The target is a Bet v I/Major latex protein domain-containing protein from Ziziphus jujuba.

Target sequence: MEVYKYEDYVHIPNICPHKFFKAYCKNHGGITKRVGSRHVENLKGSGGVGTVRKIRWQNGGRLCHETHTITTIDEVKLTYCYTVSESHVLTGRVERASYETTFSPHAGGVRIKKVARYHHDGVETIEVLAKAHIQEIFEHYHSVGHHLRQNPDDY

Starting nanobody, numbered sequentially along the chain: QVQLQESGGGLEQPGGSLRLSCATSGVTGFILAIGWYRQAPGKQRELVATFFASKSIKYADFVEGRFTISRDNAKNTVYLQMNGLRPEDTAVYYCHAAVLDSRTGGFEEYWGQGTQVTVSS

Modelled complex:
Amino acid sequence: MEVYKYEDYVHIPNICPHKFFKAYCKNHGGITKRVGSRHVENLKGSGGVGTVRKIRWQNGGRLCHETHTITTIDEVKLTYCYTVSESHVLTGRVERASYETTFSPHAGGVRIKKVARYHHDGVETIEVLAKAHIQEIFEHYHSVGHHLRQNPDDY
Amino acid sequence: QVQLQESGGGLEQPGGSLRLSCATSGVTGFILAIGWYRQAPGKQRELVATFFASKSIKYADFVEGRFTISRDNAKNTVYLQMNGLRPEDTAVYYCHAAVLDSRTGGFEEYWGQGTQVTVSS
Repeated sequence: MEVYKYEDYVHIPNICPHKFFKAYCKNHGGITKRVGSRHVENLKGSGGVGTVRKIRWQNGGRLCHETHTITTIDEVKLTYCYTVSESHVLTGRVERASYETTFSPHAGGVRIKKVARYHHDGVETIEVLAKAHIQEIFEHYHSVGHHLRQNPDDY
Repeated sequence: QVQLQESGGGLEQPGGSLRLSCATSGVTGFILAIGWYRQAPGKQRELVATFFASKSIKYADFVEGRFTISRDNAKNTVYLQMNGLRPEDTAVYYCHAAVLDSRTGGFEEYWGQGTQVTVSS
């Protein structure tokens, strides 16, 4: 069992970090049907640590999905951590993945830092898999940012 | 149905150049990443360079600025320009694509058959 660590960040303009963090937490809380065209359902829990969430979306006719377990919510550090048990990218390739997502101010918007750890059994393409997956997630964050700018009262 | 066809391999002298091509066909989804791996005799296959859908590029450390990956979207072809070739670059070079299948949402990986690059000592 090997662990591949990948770290990257994205900047989302003109959104307060607290606002994005709250949207991120609630989108995974299961009561909001869509933010950035994603459907979020709580399978266990009500949005706190230990909550299990199923997230589904379509992207150009593609059915995408992930199942998350929340491991940390830190409102002071604006940090949200979770593990992934099922994913349209990871299942069948990676045993486990864990993510730490931190939100901080940057140039009038939010900098989102993502630290990922992939537990795999010798996947030769793990570096490409990790970067491709995280870049897809960052495209979703741009969509959330667009939604929040268009809907200033939602969070 | 996705097919990756490599070409451009051959025999070269140290310090020489080669350009590898990978033609893609039959893609029924979204290419998340496309690039090159290599496998030298007795070694594990290793990343050389990858072009991501975001337009970012990753090169392996051993490339040391000698190789350049590029795309020609009109020809559905990815290139690896290899300059400053060394005997250590002798390997089979494989095209690799990571694709998000439009019907299943599943992540799929495809490999070409490989093209031999040999750099004389």

All structures and changes in binding here come from prediction rather than measurement.

The first candidate, Phe52→Tyr, gives a predicted loss of affinity against the starting design, which serves as the initial reference. In the binder's CDR2, Phe52 packs against Val128, Lys131 and Ala132 on a target helix. Tyrosine keeps Val128 and Lys131 but loses Ala132, and its hydroxyl gains no hydrogen bond. This patch seems to suit a purely nonpolar ring, and Phe52 stays.

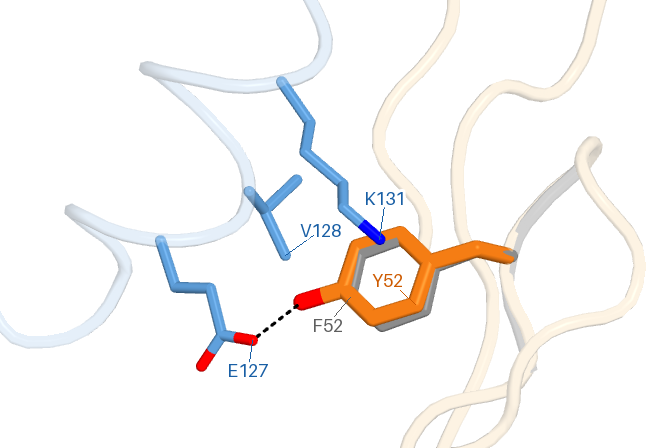
Phe52→Tyr near target Glu127, Val128 and Lys131, with the old binder laid onto the new pose, the old side chain gray, the new one orange and target residues blue. Only one of the repeated predictions is pictured each time, with dashes for its possible hydrogen bonds; the discussion ignores those that don't recur across predictions.

The Phe30→Pro substitution enhances predicted affinity for the target. Phe30, in CDR1, only grazes target Arg62, and proline makes no stable contact. The contacts shift in CDR3 instead. Binder Phe107 gains target His133 while giving up its packing against Arg93 and its backbone hydrogen bond with His88, and binder Glu109 gains target Leu129. Proline restricts the backbone and may help the loops settle, though the contacts do not establish this. The candidate becomes the reference.

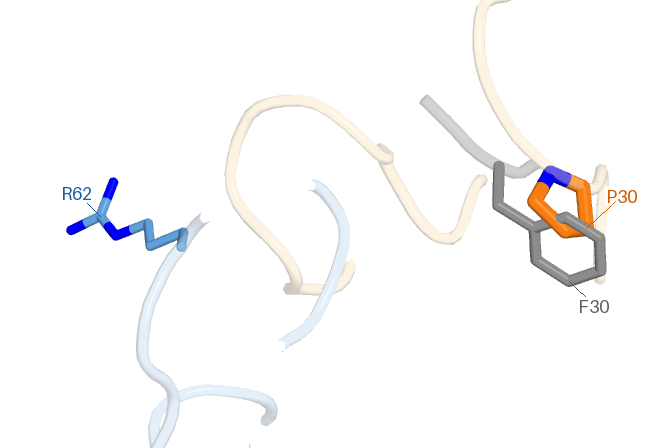
Phe30→Pro, shown with target Arg62.

The Gly106→Glu change is computed to hurt binding. Gly106, in CDR3, lies at the fringe of target His88 and Val89, and glutamate only brushes His65 and His88. The added carboxylate finds no salt bridge or hydrogen bond to repay any loss of water around it, which may account for the decline. Gly106 is kept.

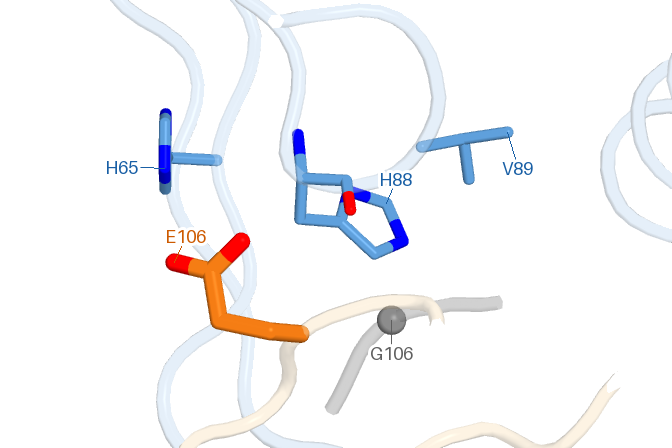
Position 106 with Gly106→Glu, alongside target His65, His88 and Val89.

With Leu32→Arg, the resulting nanobody is modelled as a tighter binder than the reference. Leu32, in CDR1, makes only slight contact with target Ala132 and Glu136. Arginine is longer and positively charged, and it forms a salt bridge with Glu139 further along that helix. Elsewhere, binder Phe107 loses target Val89, while binder Arg103 meets target Asn59 and comes near the like charge of Arg62. The new ion pair is the likeliest source of the gain. This candidate, carrying Pro30 and Arg32, is now the reference.

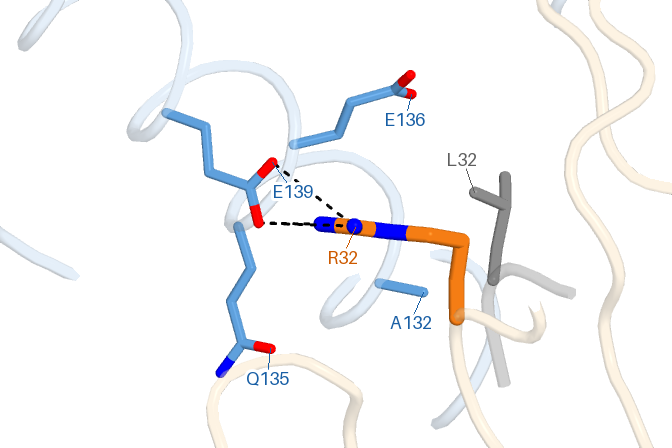
Leu32→Arg beside target Ala132, Gln135, Glu136 and Glu139.

Leu100→Ser leaves the binder's predicted hold on the target about as it was. In the reference, Leu100 of CDR3 rests against target Glu136. Serine replaces that packing with a hydrogen bond to the same residue, and binder Arg103 is no longer close to target Arg62. The polar contact appears to be worth about as much as the packing it replaces, and the reference keeps Leu100.

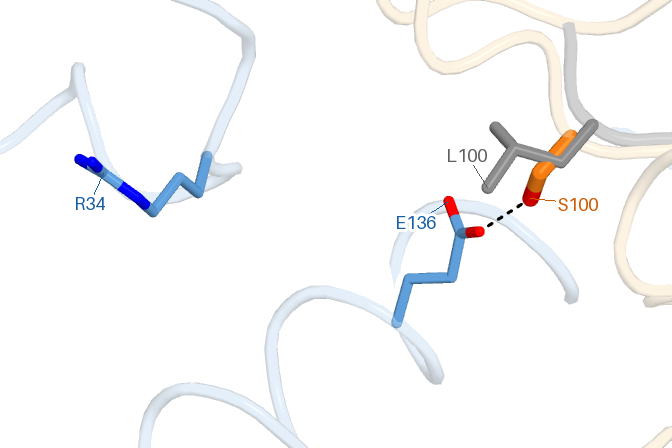
Leu100→Ser, with target Arg34 and Glu136.

The Glu109→Asp candidate's affinity is expected to sink below that of the reference. Glu109, in CDR3, forms a salt bridge with target Arg93, hydrogen-bonds to Thr125 and packs against Leu129. Aspartate preserves both polar interactions but packs against Thr125 instead of Leu129. Binder Arg45 adds packing on target Glu124, and binder Arg103 leaves target Asn59 and Arg62. Charge alone seems insufficient here, with glutamate's extra methylene plausibly allowing a better fit. Glu109 stays.

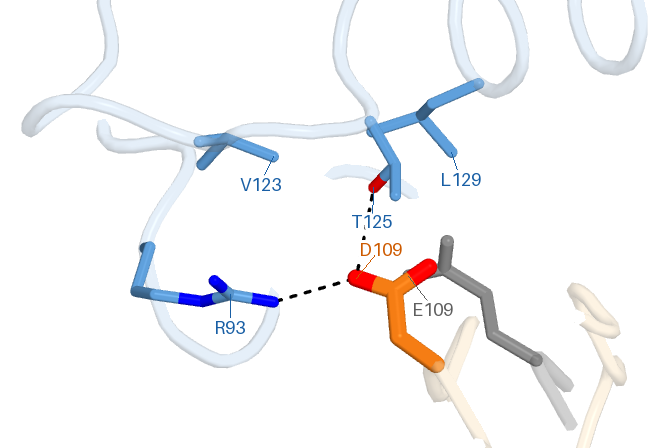
Glu109→Asp among target Arg93, Val123, Thr125 and Leu129.

Gly106→Arg gives predicted parity in affinity. Where glycine scarcely reaches target Val89, arginine packs against both His88 and Val89. Binder Thr104 gains a backbone hydrogen bond to His88, and binder Phe107 gains packing and a backbone hydrogen bond with Val89. In exchange, Phe107 loses target Leu129, and binder Arg103 moves off target Asn59 and Arg62. The loop appears to trade one set of contacts for another of similar value, and the edit is not carried forward.

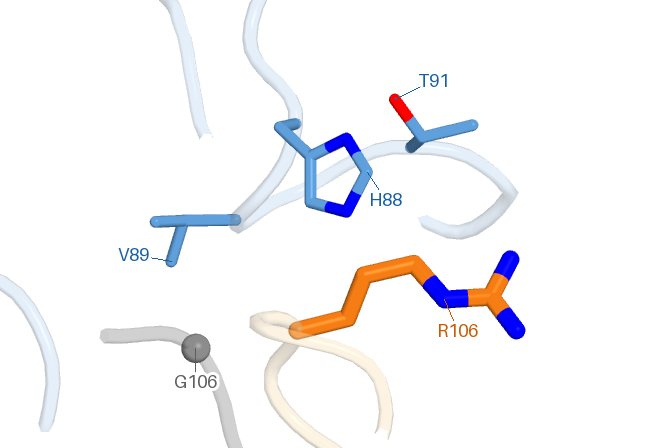
Gly106→Arg next to target His88, Val89 and Thr91.

The Leu100→His substitution is essentially neutral for predicted affinity. Like serine, histidine exchanges leucine's packing on target Glu136 for a hydrogen bond, and binder Phe107 now also touches Glu136. Side chains of quite different size and polarity fare alike here, which suggests a tolerant position. The reference is unchanged.

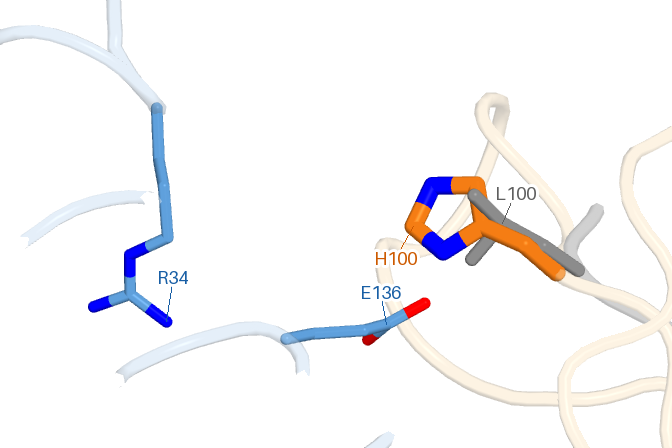
Leu100→His, shown with target Arg34 and Glu136.

The Arg32→Ser change hurts binding in the prediction. Short, uncharged serine loses the salt bridge with target Glu139 and only skims Ala132 and Glu136, much as the original leucine does. With no other contact changing, this supports the ion pair as the reason arginine is favored. Arg32 is retained.

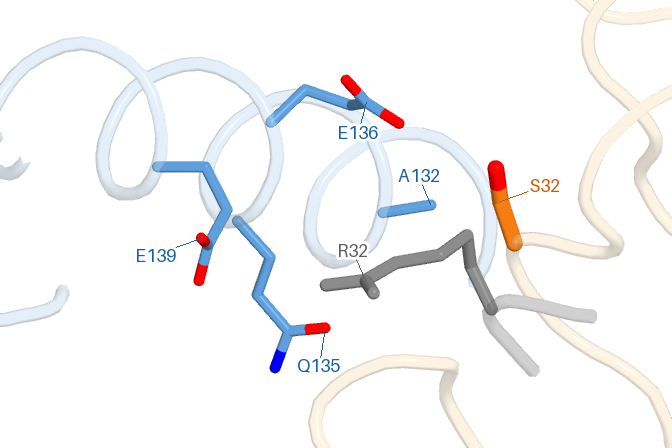
Arg32→Ser, with target Ala132, Gln135, Glu136 and Glu139.

With Phe107→Ile, the resulting nanobody is modelled as a looser binder than the reference. Phe107, in CDR3, lies across Leu129, Ala132 and His133 of the target helix. Isoleucine keeps Ala132 and His133 and makes a backbone hydrogen bond with target Val89, but loses Leu129. Binder Glu109 picks up target Thr91, while binder Phe52 loses target Gln135 and binder Arg103 loses target Asn59. A broad aromatic ring probably covers this surface better than a smaller branched side chain, and Phe107 stays.

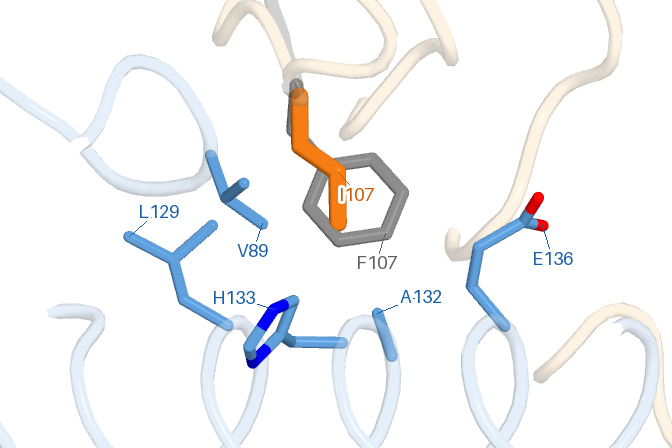
Phe107→Ile amid target Val89, Leu129, Ala132, His133 and Glu136.

Ala33→Leu leaves the binder's predicted hold on the target far looser. Ala33, in CDR1, sits just at the edge of contact with target Val128 and Ala132. Leucine packs against Val128 and Leu129, but the binder's pose shifts. Binder Arg32 loses its salt bridge with target Glu139, and binder Leu100 and Ser102 meet target Arg62 as binder Arg103 leaves it and Asn59. The extra bulk seems to act as a wedge, gaining local packing at the expense of the wider interface. The reference keeps Ala33.

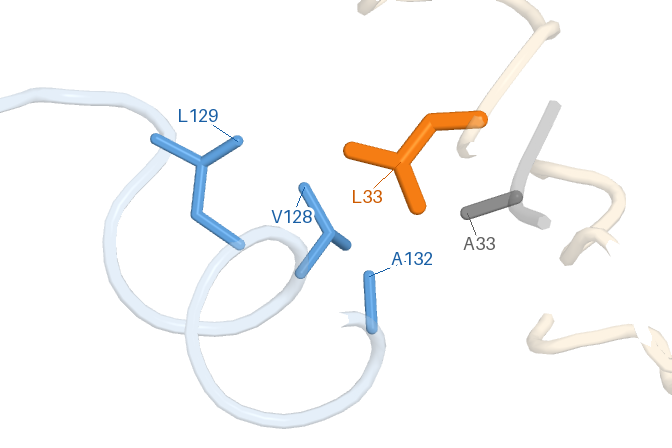
Ala33→Leu facing target Val128, Leu129 and Ala132.

The Gly106→Tyr candidate's computed affinity falls below that of the reference. Tyrosine packs against target His88, where glycine has only a faint contact with Val89, and it brings none of the backbone hydrogen bonds seen with arginine. Size alone cannot explain the loss, since arginine is tolerated, and the contacts offer no clear cause. Gly106 remains.

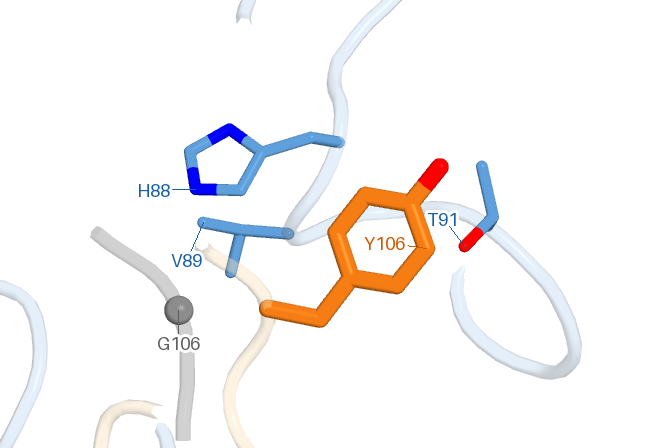
Gly106→Tyr near target His88, Val89 and Thr91.

Ala33→Met gives a large predicted loss of affinity. Alanine lightly touches target Val128 and Ala132, whereas the methionine candidate cannot be placed reliably on the target, so its contacts are unknown. Together with the leucine result, this suggests too little room for a large side chain, even a flexible one. Ala33 stays.

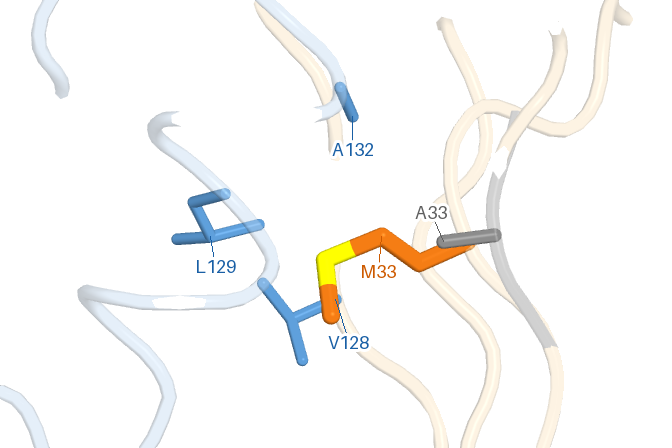
Ala33→Met with target Val128, Leu129 and Ala132, the candidate laid onto the earlier design's pose.

The Arg32→Trp substitution sharply reduces predicted affinity for the target. Tryptophan packs against target Ala132 and Glu136 but gives up the salt bridge with Glu139, and binder Arg103 loses target Asn59. The drop is larger than with serine, so the missing charge is probably only part of the cost. A bulky, mostly nonpolar ring may also sit poorly beside these acidic residues. Arg32 is kept.

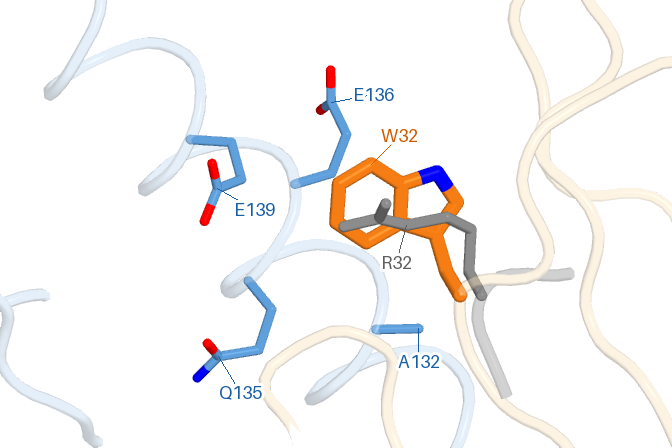
Arg32→Trp beside target Ala132, Gln135, Glu136 and Glu139.

The Ala98→Val change is computed to be about neutral for binding. Ala98, in CDR3, hardly reaches target Leu129, and valine packs against it. However, binder Phe107 loses Leu129 and gains target Val89. Binder Arg45 also adds packing on target Glu124, while binder Arg103 loses target Asn59. Valine seems to take over a contact that Phe107 already supplies, and the edit is not adopted.

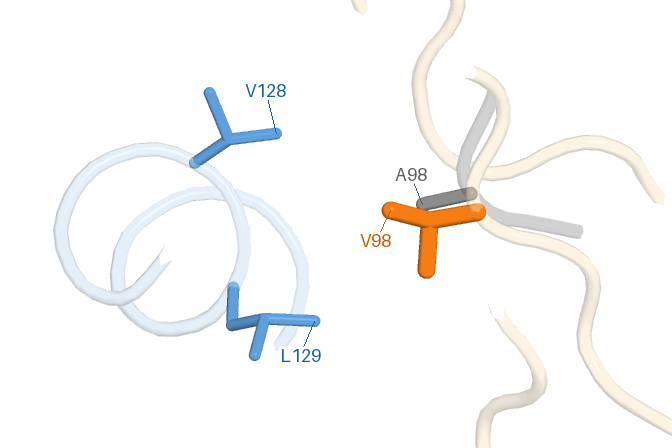
Ala98→Val, with target Val128 and Leu129.

The best design overall is Phe30→Pro + Leu32→Arg. It is predicted to bind far better than the starting nanobody, and its interface is modelled with confidence.

Final sequence: QVQLQESGGGLEQPGGSLRLSCATSGVTGPIRAIGWYRQAPGKQRELVATFFASKSIKYADFVEGRFTISRDNAKNTVYLQMNGLRPEDTAVYYCHAAVLDSRTGGFEEYWGQGTQVTVSS

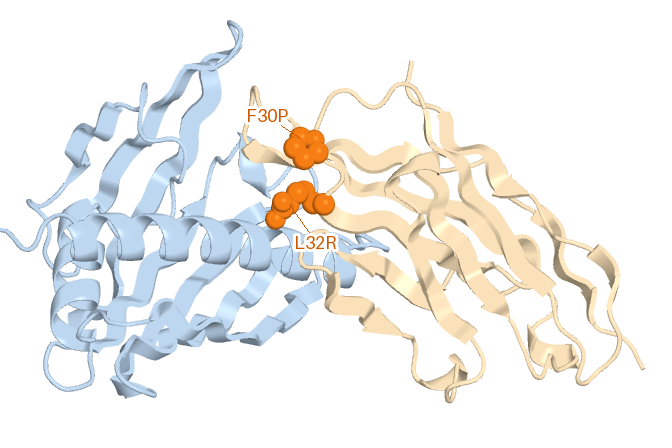
The final complex, with the target pale blue, the binder pale orange and the side chains that differ from the start as orange spheres.

The predictions favor a binder that covers the target's helical face from Val128 to His133 with nonpolar side chains and pairs with the charges around it. Binder Phe52 and Phe107 carry much of that packing, joined by Leu47 and Thr50 at target Val128. At the edges, the favored residues are long and charged: binder Arg32 for target Glu139, and binder Glu109 for target Arg93 and Thr125. Position 33 does best with a small alanine, and Pro30 appears to help indirectly.

Other contacts persist from the start, though no edit tests them. Binder Arg45 and Lys58 pair with target Glu124 and Glu127, binder Ser54 and Ser56 hydrogen-bond to target Gln135, and binder Tyr37, His96 and Trp111 pack around target Thr125.

On the binder, the predictions tolerate serine or histidine at 100, valine at 98 and arginine at 106, without rewarding them. They disfavor tyrosine at 52, isoleucine at 107, aspartate at 109, glutamate or tyrosine at 106, and loss of the positive charge at 32. Above all, they argue against tryptophan at 32 and bulky side chains at 33.